Target, a pentapeptide repeat-containing protein from Fischerella: MDADLIFANFTGADITKADLRGATLNETIWINALVNKCEFGEGIGLSNQQRQYLLLGGVIFSSSKLD

Starting nanobody, numbered sequentially along the chain: QVQLVESGGGLVQAGGSLRLSCAASGNLSNVYGYGWYRQTPGSQRELVATIQNLDKPDAGNTNYVDSVKGRFTISGDNAKNTVYLQMSSLKPEDTAVYYCNLAKPNLVLLEPYFYWGQGTQVTVSS

This is the structural model for those sequences.
């Protein structure tokens, strides 16, 4: 769960229901990624805009009060 | 570019039901997902529900915050570009302004586009 995914490009990738808790996600790209029900935990390294985008894609973060 | 208009809010007694609508217009190509959020005065907006495909409101394409599971249902009508939130078994703590939003990818600058409606008030009396 502590994968280093820095610079990974998930454009168009289907990772529905994947478990990425503890992964480092700096500089990742998520254009049109299928992420429904993915567990991202704290979303280490994601910007606020990336987090909001992924929420609308169905990602699960550890806190439901993300602003 | 994109406009969202919520409707269907109002005053309802606890235990009652309301159906909110969010009509989207403008350039709706490549929408990544739709969401409903709510906000009470002095607090941040909180997620309520999301839907990724308006033609597929099943569990694989919808998500809910725990506090509304089993009571709220998000759905859509792709032909009308409209997202719905069916609210049942309403509680006073559901009182809030409800907002819909959507996101589109940005293939040039990588920063997504986000669009929000103006909100509709829901008030649940005891």

Every structure and every effect on binding described here is computed, not measured.

## Candidate 1: Y32F and Y34I

The starting nanobody serves as the first template, and two CDR1 tyrosines are exchanged in it. Tyr32 lies against the target's Asn32, Ala33, Tyr53 and Gly57 and hydrogen-bonds to the backbone of that Ala33. Tyr34 only grazes the target's Leu56.

The thing to know about Y32F with Y34I is that the pair is predicted to strengthen the interaction with the target, so this candidate becomes the template. Phe32 gives up the hydrogen bond but also reaches the target's Val35 and Leu54, while Ile34 still only grazes Leu56. The binder's Gln52 now hydrogen-bonds to the backbone of the target's Ala33 and Val35. Plausibly, a ring without a hydroxyl suits this largely nonpolar patch, though the two replacements are not separated.

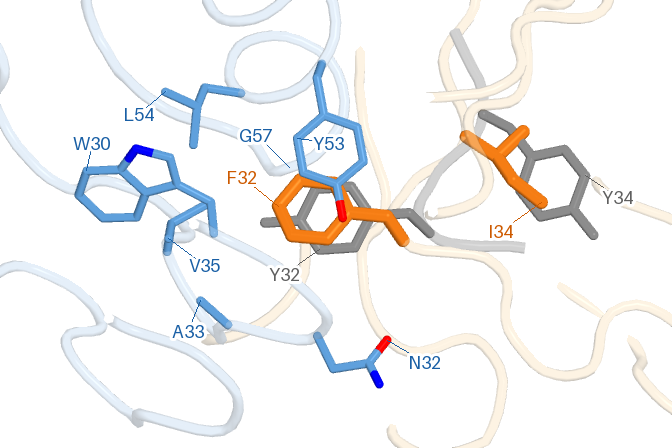
Y32F and Y34I, with old side chains in gray, new ones in orange and target residues, including Ala33, Val35, Tyr53 and Leu54, in blue. Each close-up shows one of several predicted models, with close polar atoms joined by dashes; some don't hold up in repeat predictions, and the text doesn't count them.

## Candidate 2: I51F, L109G and P112F

One replacement falls in CDR2 and two in CDR3. Ile51 makes slight contact with the target's Leu56, Leu109 has no lasting contact, and Pro112 rests on the target's Tyr53.

I51F, L109G and P112F in the binder: likely a better binder than the template, by prediction, and the three are carried forward. Phe112 now covers the target's Gln49 and Gln50 as well as Tyr53. Gly109 comes lightly near Thr28, Ile29 and Ile31, and Phe51 touches Leu56 no more than Ile51 did. The larger aromatic surface at 112 is a reasonable explanation, but the candidate does not isolate it.

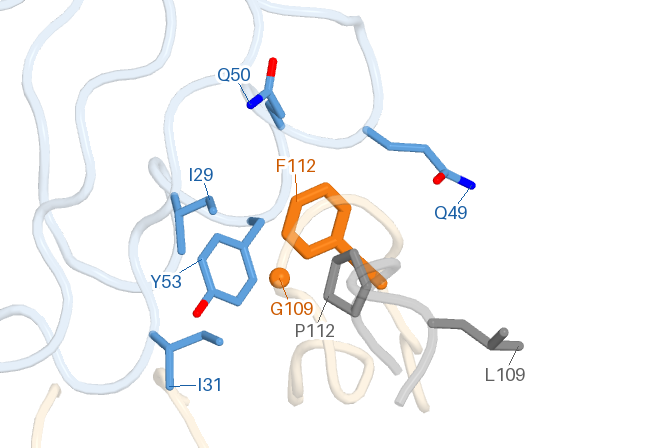
P112F and L109G beside the target's Ile29, Ile31, Gln49, Gln50 and Tyr53.

## Candidate 3: F32D and G33D

Two neighbouring CDR1 residues become aspartate. Phe32 sits among the target's Trp30, Ala33, Val35, Tyr53, Leu54 and Gly57, and Gly33 lightly touches its Leu56.

In the variant with F32D and G33D, recognition of the target is predicted to be much poorer, and the template stays. The model settles on no dependable arrangement, so no new contacts can be read. Negative charge probably fits badly against so nonpolar a surface, although the two aspartates are not told apart.

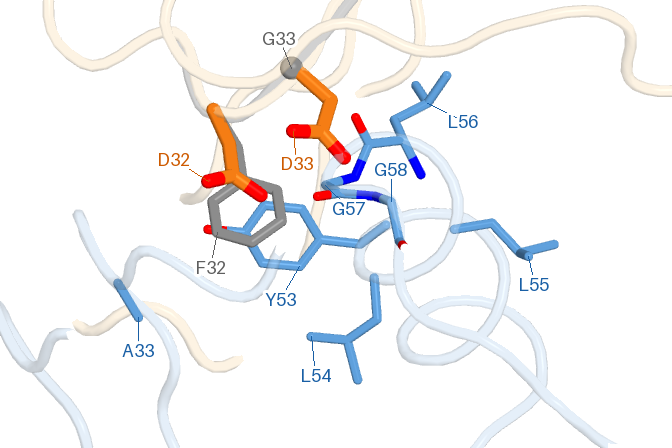
F32D and G33D, laid onto the template's pose, near the target's Ala33, Tyr53, Leu54, Leu56 and Gly57.

## Candidate 4: K104R and G109A

Both replacements lie in CDR3. Lys104 brushes the target's Tyr53, and Gly109 makes light contact with its Thr28, Ile29 and Ile31.

The variant with K104R and G109A binds the target worse, probably, according to the prediction, and it is set aside. Arg104 brushes Tyr53 just as the lysine did, and Ala109 rests more firmly on Ile29. Elsewhere in the loop, however, the binder's Pro105 loses the target's Ile31 and Tyr53, and Leu110 loses Glu27. Even a small side chain at 109 may disturb its neighbours, though K104R could contribute.

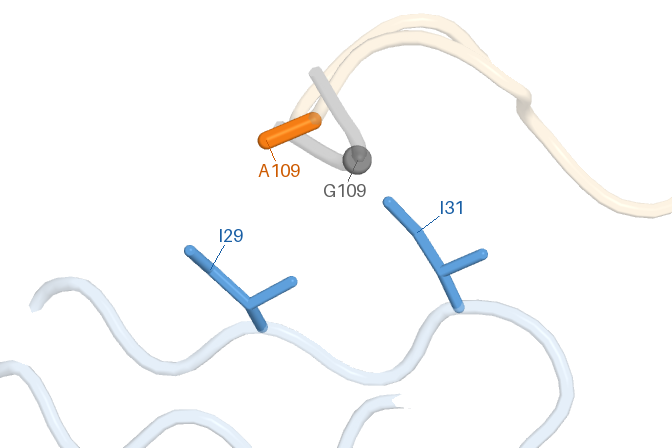
G109A beside the target's Ile29 and Ile31.

## Candidate 5: I34P, P105I and G109K

Ile34 in CDR1 grazes the target's Leu56. In CDR3, Pro105 lies against Ile31 and Tyr53 of the target, and Gly109 lightly meets Thr28, Ile29 and Ile31.

Against the target, the variant with I34P, P105I and G109K is predicted to perform far worse than the template, which is kept. No reliable placement emerges, so the contacts cannot show which of the three replacements is responsible.

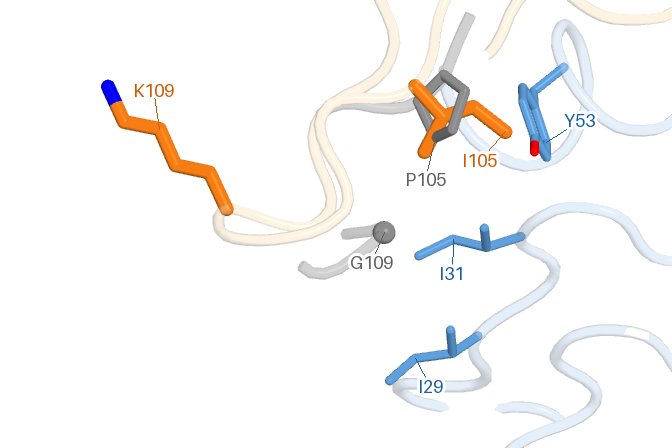
P105I and G109K, laid onto the template's pose, near the target's Ile29, Ile31 and Tyr53.

## Candidate 6: G33D, T50V and P105I

Here the changes span all three CDRs. Gly33 lightly touches the target's Leu56, Thr50 in CDR2 rests on that same leucine, and Pro105 lies against Ile31 and Tyr53 of the target.

Predicted binding by the variant with G33D, T50V and P105I trails that of the template by a wide margin, and the template is unchanged. Again the modelled complex is too uncertain for contacts to be read. A charged Asp33 close to a leucine is one likely burden, but T50V and P105I cannot be cleared.

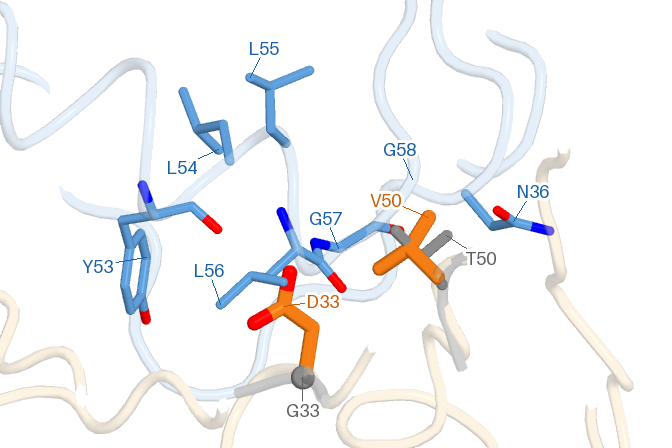
T50V and G33D, laid onto the template's pose, near the target's Asn36, Tyr53, Leu55, Leu56 and Gly57.

## Candidate 7: G109L and F112P

These replacements restore the starting residues at two CDR3 positions. Gly109 lightly meets the target's Thr28, Ile29 and Ile31, and Phe112 covers its Gln49, Gln50 and Tyr53.

The thing to know about G109L with F112P is that the pair is predicted to weaken the interaction with the target, and it is not adopted. Leu109 has no lasting contact, and Pro112 keeps Gln49 and Tyr53 but loses Gln50. The smaller, non-aromatic proline probably covers less of the target. Since Phe51 is still present, the earlier gain does not appear to rest on I51F alone.

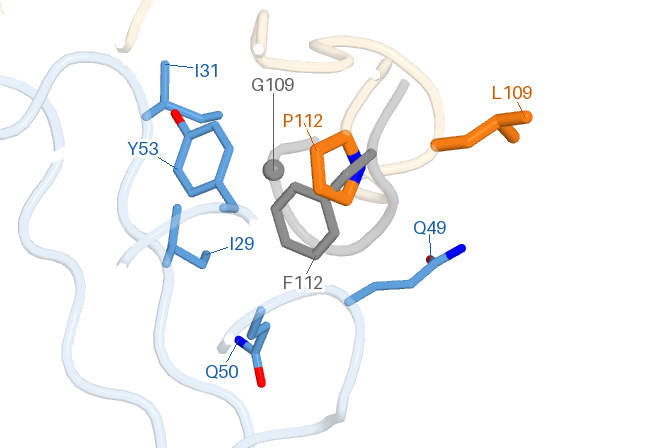
F112P and G109L beside the target's Ile29, Ile31, Gln49, Gln50 and Tyr53.

## Candidate 8: N101Q and L107R

Both residues belong to CDR3 and contact the target only slightly, Asn101 at Leu56 and Leu107 at Ile31.

N101Q and L107R in the binder: likely on par with the template, by prediction, and so not carried forward. Gln101 rests more fully on Leu56, while Arg107 touches Ile31 as lightly as the leucine did. With so little contact at stake, these positions may simply tolerate polar or charged side chains.

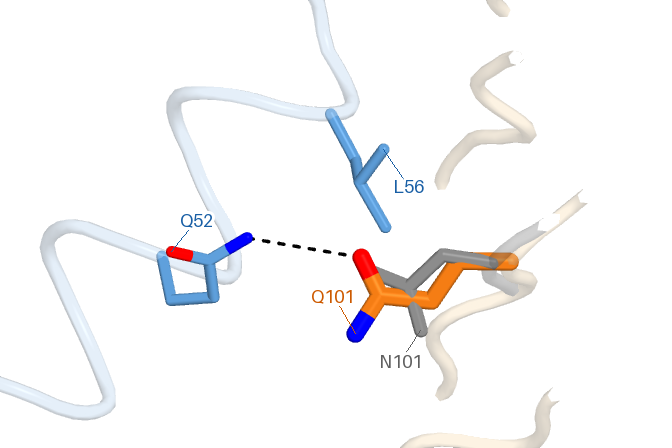
N101Q beside the target's Gln52 and Leu56.

## Candidate 9: L107F and G109R

Leu107 grazes the target's Ile31, and Gly109, two residues along CDR3, lightly meets Thr28, Ile29 and Ile31.

In the variant with L107F and G109R, recognition of the target is predicted to be poorer, and the template remains in place. Phe107 does gain a firmer hold on Ile31, but Arg109 finds no lasting contact. The binder's Pro105 also loses Ile31, and Leu110 loses Glu27. The bulk of arginine at 109 may disturb the loop by more than Phe107 repays, although the pair is not separated.

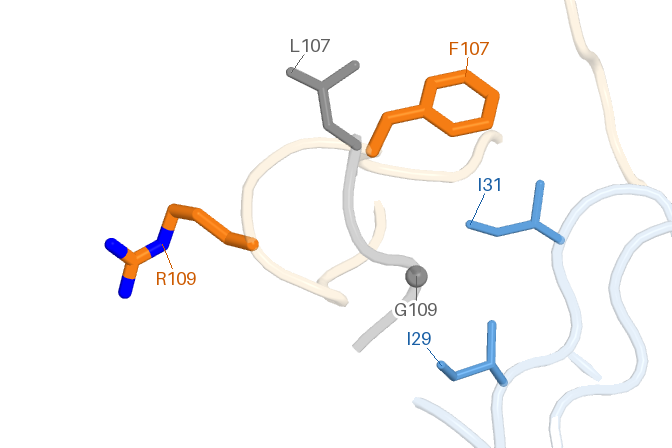
L107F and G109R beside the target's Ile29 and Ile31.

## Candidate 10: L102F, L107V and G109M

All three replacements are in CDR3. Leu102 grazes the target's Leu56, Leu107 grazes Ile31, and Gly109 lightly meets Thr28, Ile29 and Ile31.

The variant with L102F, L107V and G109M binds the target much worse, probably, in the prediction, and it is dropped. Phe102 still only grazes Leu56, Val107 sits more firmly on Ile31, and Met109 has no lasting contact. The binder's Leu110 lets go of the target's Glu27 and Ile29. These modest losses do not fully explain so large a fall.

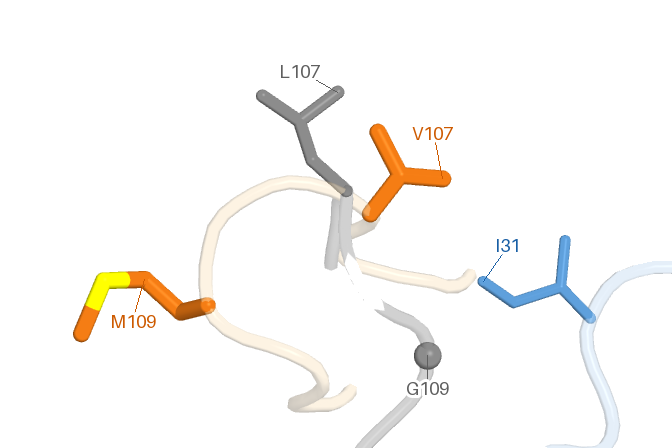
G109M and L107V beside the target's Ile31, with the old binder laid onto the new pose.

## Candidate 11: F32Y, P105V and F112P

Phe32 in CDR1 lies among the target's Trp30, Ala33, Val35, Tyr53, Leu54 and Gly57. In CDR3, Pro105 touches Ile31 and Tyr53, and Phe112 covers Gln49, Gln50 and Tyr53.

Against the target, the variant with F32Y, P105V and F112P is predicted to perform worse than the template, which stays. The whole pose shifts. Tyr32 hydrogen-bonds to the backbone of the target's Ala33 but loses Val35 and Leu54, Val105 moves to Asn32, and Pro112 keeps only Tyr53. The binder's Gln52 loses its hydrogen bonds to the backbone of Ala33 and Val35. The polar hydroxyl at 32 may not repay the nonpolar contact given up, but three changes act together.

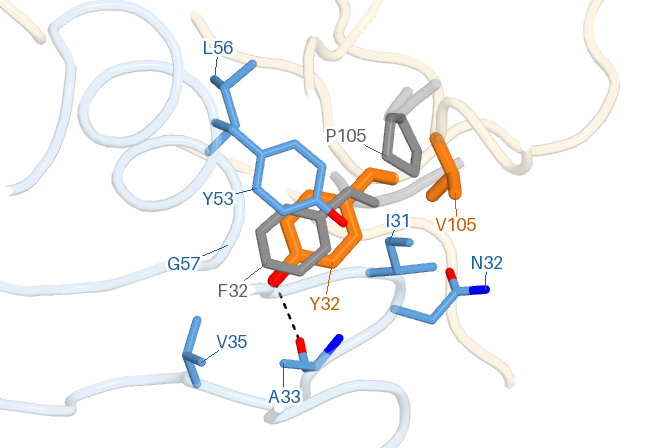
F32Y and P105V beside the target's Ile31, Asn32, Ala33, Val35, Tyr53 and Gly57.

## Candidate 12: T50R and G109V

Thr50 in CDR2 rests on the target's Leu56, and Gly109 in CDR3 lightly meets Thr28, Ile29 and Ile31.

Predicted binding by the variant with T50R and G109V trails that of the template badly, and neither replacement is kept. The model offers no trustworthy complex from which to read contacts. A long, charged arginine is probably ill suited to the place where Thr50 meets a leucine, yet G109V may share the blame.

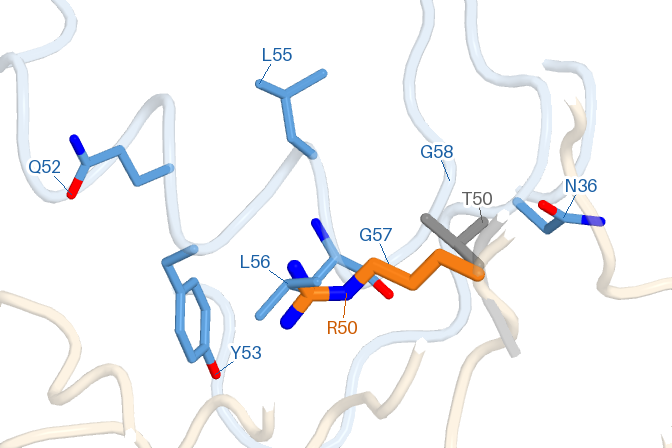
T50R, laid onto the template's pose, near the target's Asn36, Gln52, Tyr53, Leu56 and Gly57.

## Candidate 13: L107N and L110Q

Two CDR3 leucines become polar amides. Leu107 grazes the target's Ile31, while Leu110 lies against its Glu27 and Ile29.

The thing to know about L107N with L110Q is that the pair is predicted to leave the interaction with the target about as it was, and the template is retained. Asn107 still grazes Ile31, and Gln110 lightly meets Glu27, Thr28 and Ile29. This part of the interface seems not to depend on greasy side chains, perhaps because the polar Glu27 is close by.

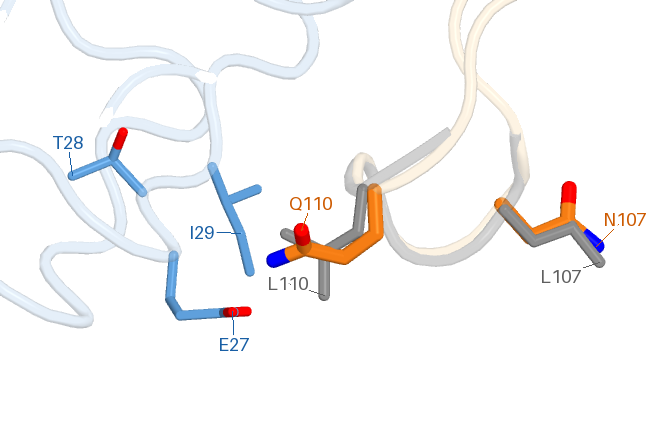
L110Q and L107N beside the target's Glu27, Thr28 and Ile29.

## Candidate 14: T50S, K56G and F112A

Two CDR2 residues and one in CDR3 are trimmed. Thr50 rests on the target's Leu56, Lys56 has no lasting contact, and Phe112 covers Gln49, Gln50 and Tyr53.

T50S, K56G and F112A in the binder: likely a poorer binder than the template, by prediction, and not carried forward. Ser50 keeps Leu56 and adds a hydrogen bond to its backbone, and Gly56 stays clear of the target. Ala112 touches Tyr53 and makes a backbone hydrogen bond to Gln49. Loss of the aromatic ring at 112 is the likeliest cost, though it is not isolated.

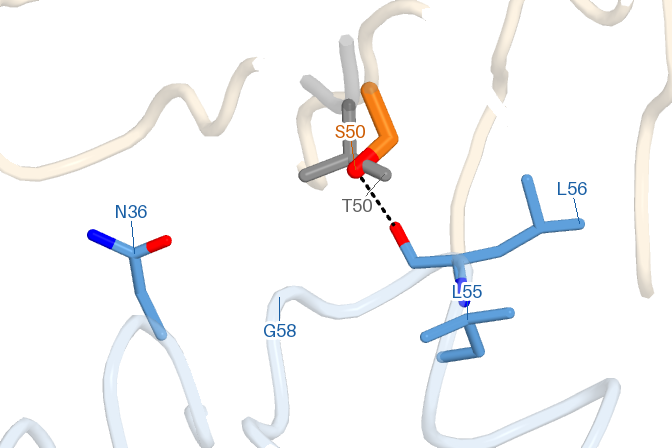
T50S beside the target's Asn36, Leu55, Leu56 and Gly58.

## Candidate 15: L102A, F112L and F114Y

These CDR3 residues approach the helical part of the site. Leu102 grazes the target's Leu56, Phe112 covers Gln49, Gln50 and Tyr53, and Phe114 lies against Gln49, Gln52 and Tyr53.

In the variant with L102A, F112L and F114Y, recognition of the target is predicted to be much poorer, so the template holds. Ala102 still grazes Leu56, and Leu112 touches the same three residues as Phe112. Tyr114 even hydrogen-bonds to the backbone of Gln49 and Tyr53. The binder's Leu110 loses Glu27 and Ile29, but the contacts do not account for a drop of this size.

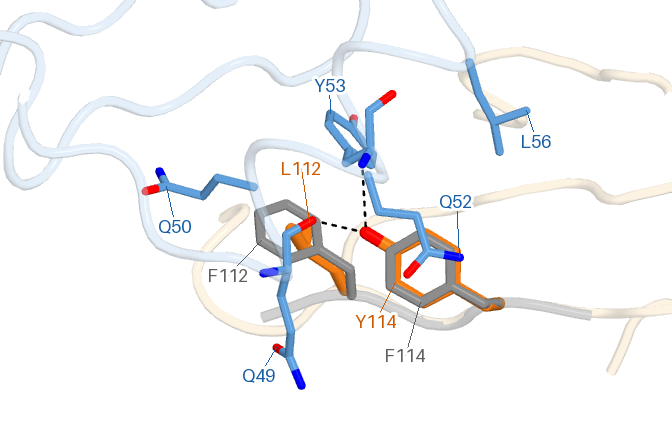
F114Y and F112L beside the target's Gln49, Gln50, Gln52, Tyr53 and Leu56.

## Candidate 16: F51V, Q52N and P105L

In CDR2, Phe51 grazes the target's Leu56, while Gln52 hydrogen-bonds to the backbone of Ala33 and Val35 and touches Leu34 and Gly57. Pro105 in CDR3 lies against Ile31 and Tyr53.

The variant with F51V, Q52N and P105L binds the target much worse, probably, in the prediction, and it is rejected. The pose shifts. Asn52 hydrogen-bonds only to the backbone of Gly57, Val51 has no lasting contact, and Leu105 keeps Ile31 alone. The binder's Phe32 loses Val35 and Leu54. Asparagine has the same amide as glutamine on a shorter chain, so it may not reach the old partners, although the other replacements could also matter.

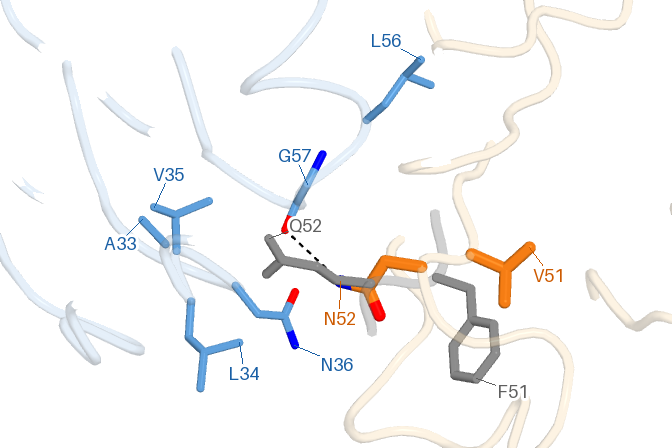
Q52N and F51V beside the target's Ala33, Leu34, Val35, Leu56 and Gly57.

## Candidate 17: P57N and L110K

Pro57 in CDR2 has no lasting contact with the target. Leu110 in CDR3 lies against the target's Glu27 and Ile29.

Against the target, the variant with P57N and L110K is predicted to perform better than the template, and it becomes the new one. Asn57 remains clear of the target, and Lys110 keeps Ile29. The binder's Leu54 gains Leu34, and Ala103 gains Leu56. A positive charge in the neighbourhood of Glu27 may help, but the model shows no direct pairing, and the contribution of P57N is unknown.

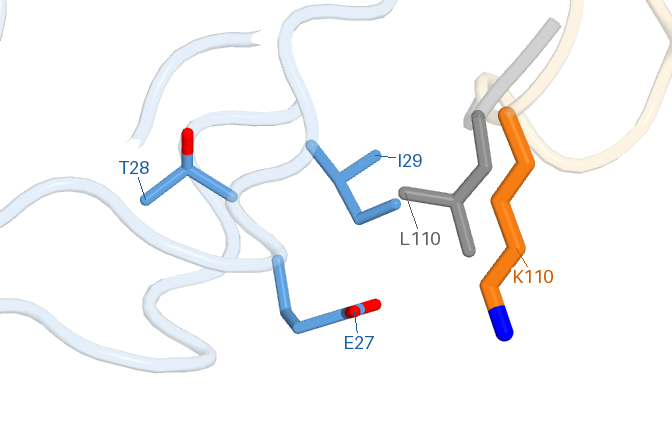
L110K beside the target's Glu27, Thr28 and Ile29.

## Candidate 18: L54F and A103E

Leu54 in CDR2 lies against the target's Asn32, Ala33 and Leu34, and Ala103 in CDR3 sits on Tyr53 and Leu56.

Predicted binding by the variant with L54F and A103E trails that of the template by a wide margin, and the template is unchanged. No dependable pose is found. A charged glutamate probably sits poorly between a tyrosine and a leucine, but the larger ring at 54 may be equally at fault.

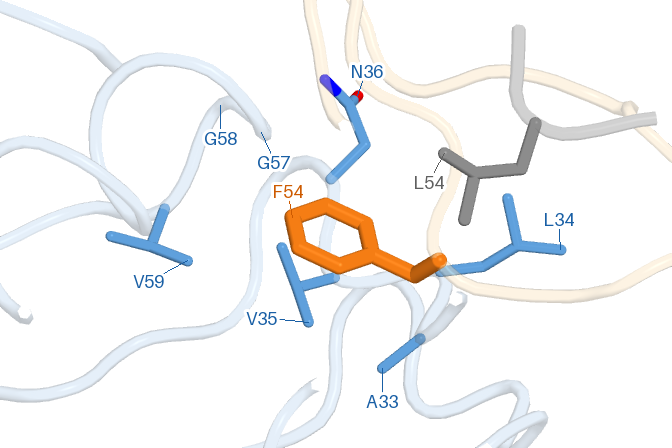
L54F, laid onto the template's pose, near the target's Ala33, Leu34, Val35, Asn36 and Gly57.

## The selected design

The best design overall is candidate 17, which carries Y32F, Y34I, I51F, P57N, L109G, L110K and P112F. It is predicted to bind far better than the starting nanobody.

Selected nanobody: QVQLVESGGGLVQAGGSLRLSCAASGNLSNVFGIGWYRQTPGSQRELVATFQNLDKNDAGNTNYVDSVKGRFTISGDNAKNTVYLQMSSLKPEDTAVYYCNLAKPNLVGKEFYFYWGQGTQVTVSS

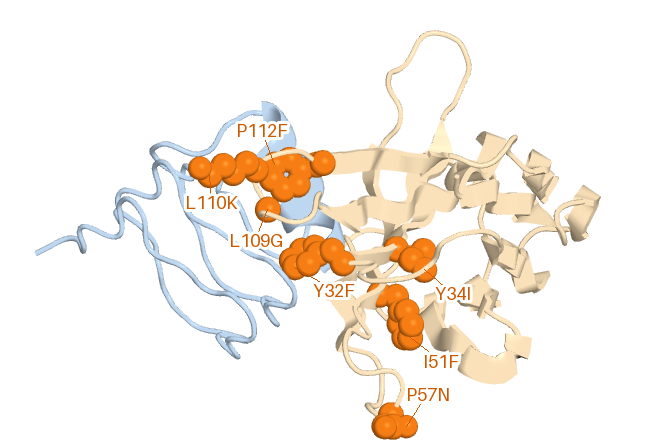
The whole complex, with the target in pale blue, the binder in pale orange and the side chains that differ from the start as orange spheres.

## What this target wants from a binder

The predictions favor a nonpolar, aromatic core. At position 32, phenylalanine does best against the target's Ala33, Val35, Tyr53, Leu54 and Gly57; tyrosine and aspartate appear only in poorer candidates. At 112, phenylalanine over Gln49, Gln50 and Tyr53 is favored, since proline, alanine and leucine all accompany losses. Phe114 supports the same surface and is best left alone, though its one replacement was tested in company.

Around this core, small or precisely sized residues are favored. Gln52 should keep its length and its hydrogen bonds to the backbone of the target's Ala33 and Val35. Thr50, Leu54 and Ala103 are best retained, and charge is best avoided at 50 and 103. Pro105 also looks worth keeping, as isoleucine, valine and leucine there all coincide with poorer predictions. Glycine is favored at 109, where every larger side chain tried belongs to a losing candidate, and at 33, where aspartate does so twice. None of these effects is fully isolated.

The edge of CDR3 is more forgiving. Positions 101 and 107 accept polar replacements without predicted loss, and position 110 accepts glutamine and, in the best design, lysine. Further changes are therefore more safely explored there than in the core.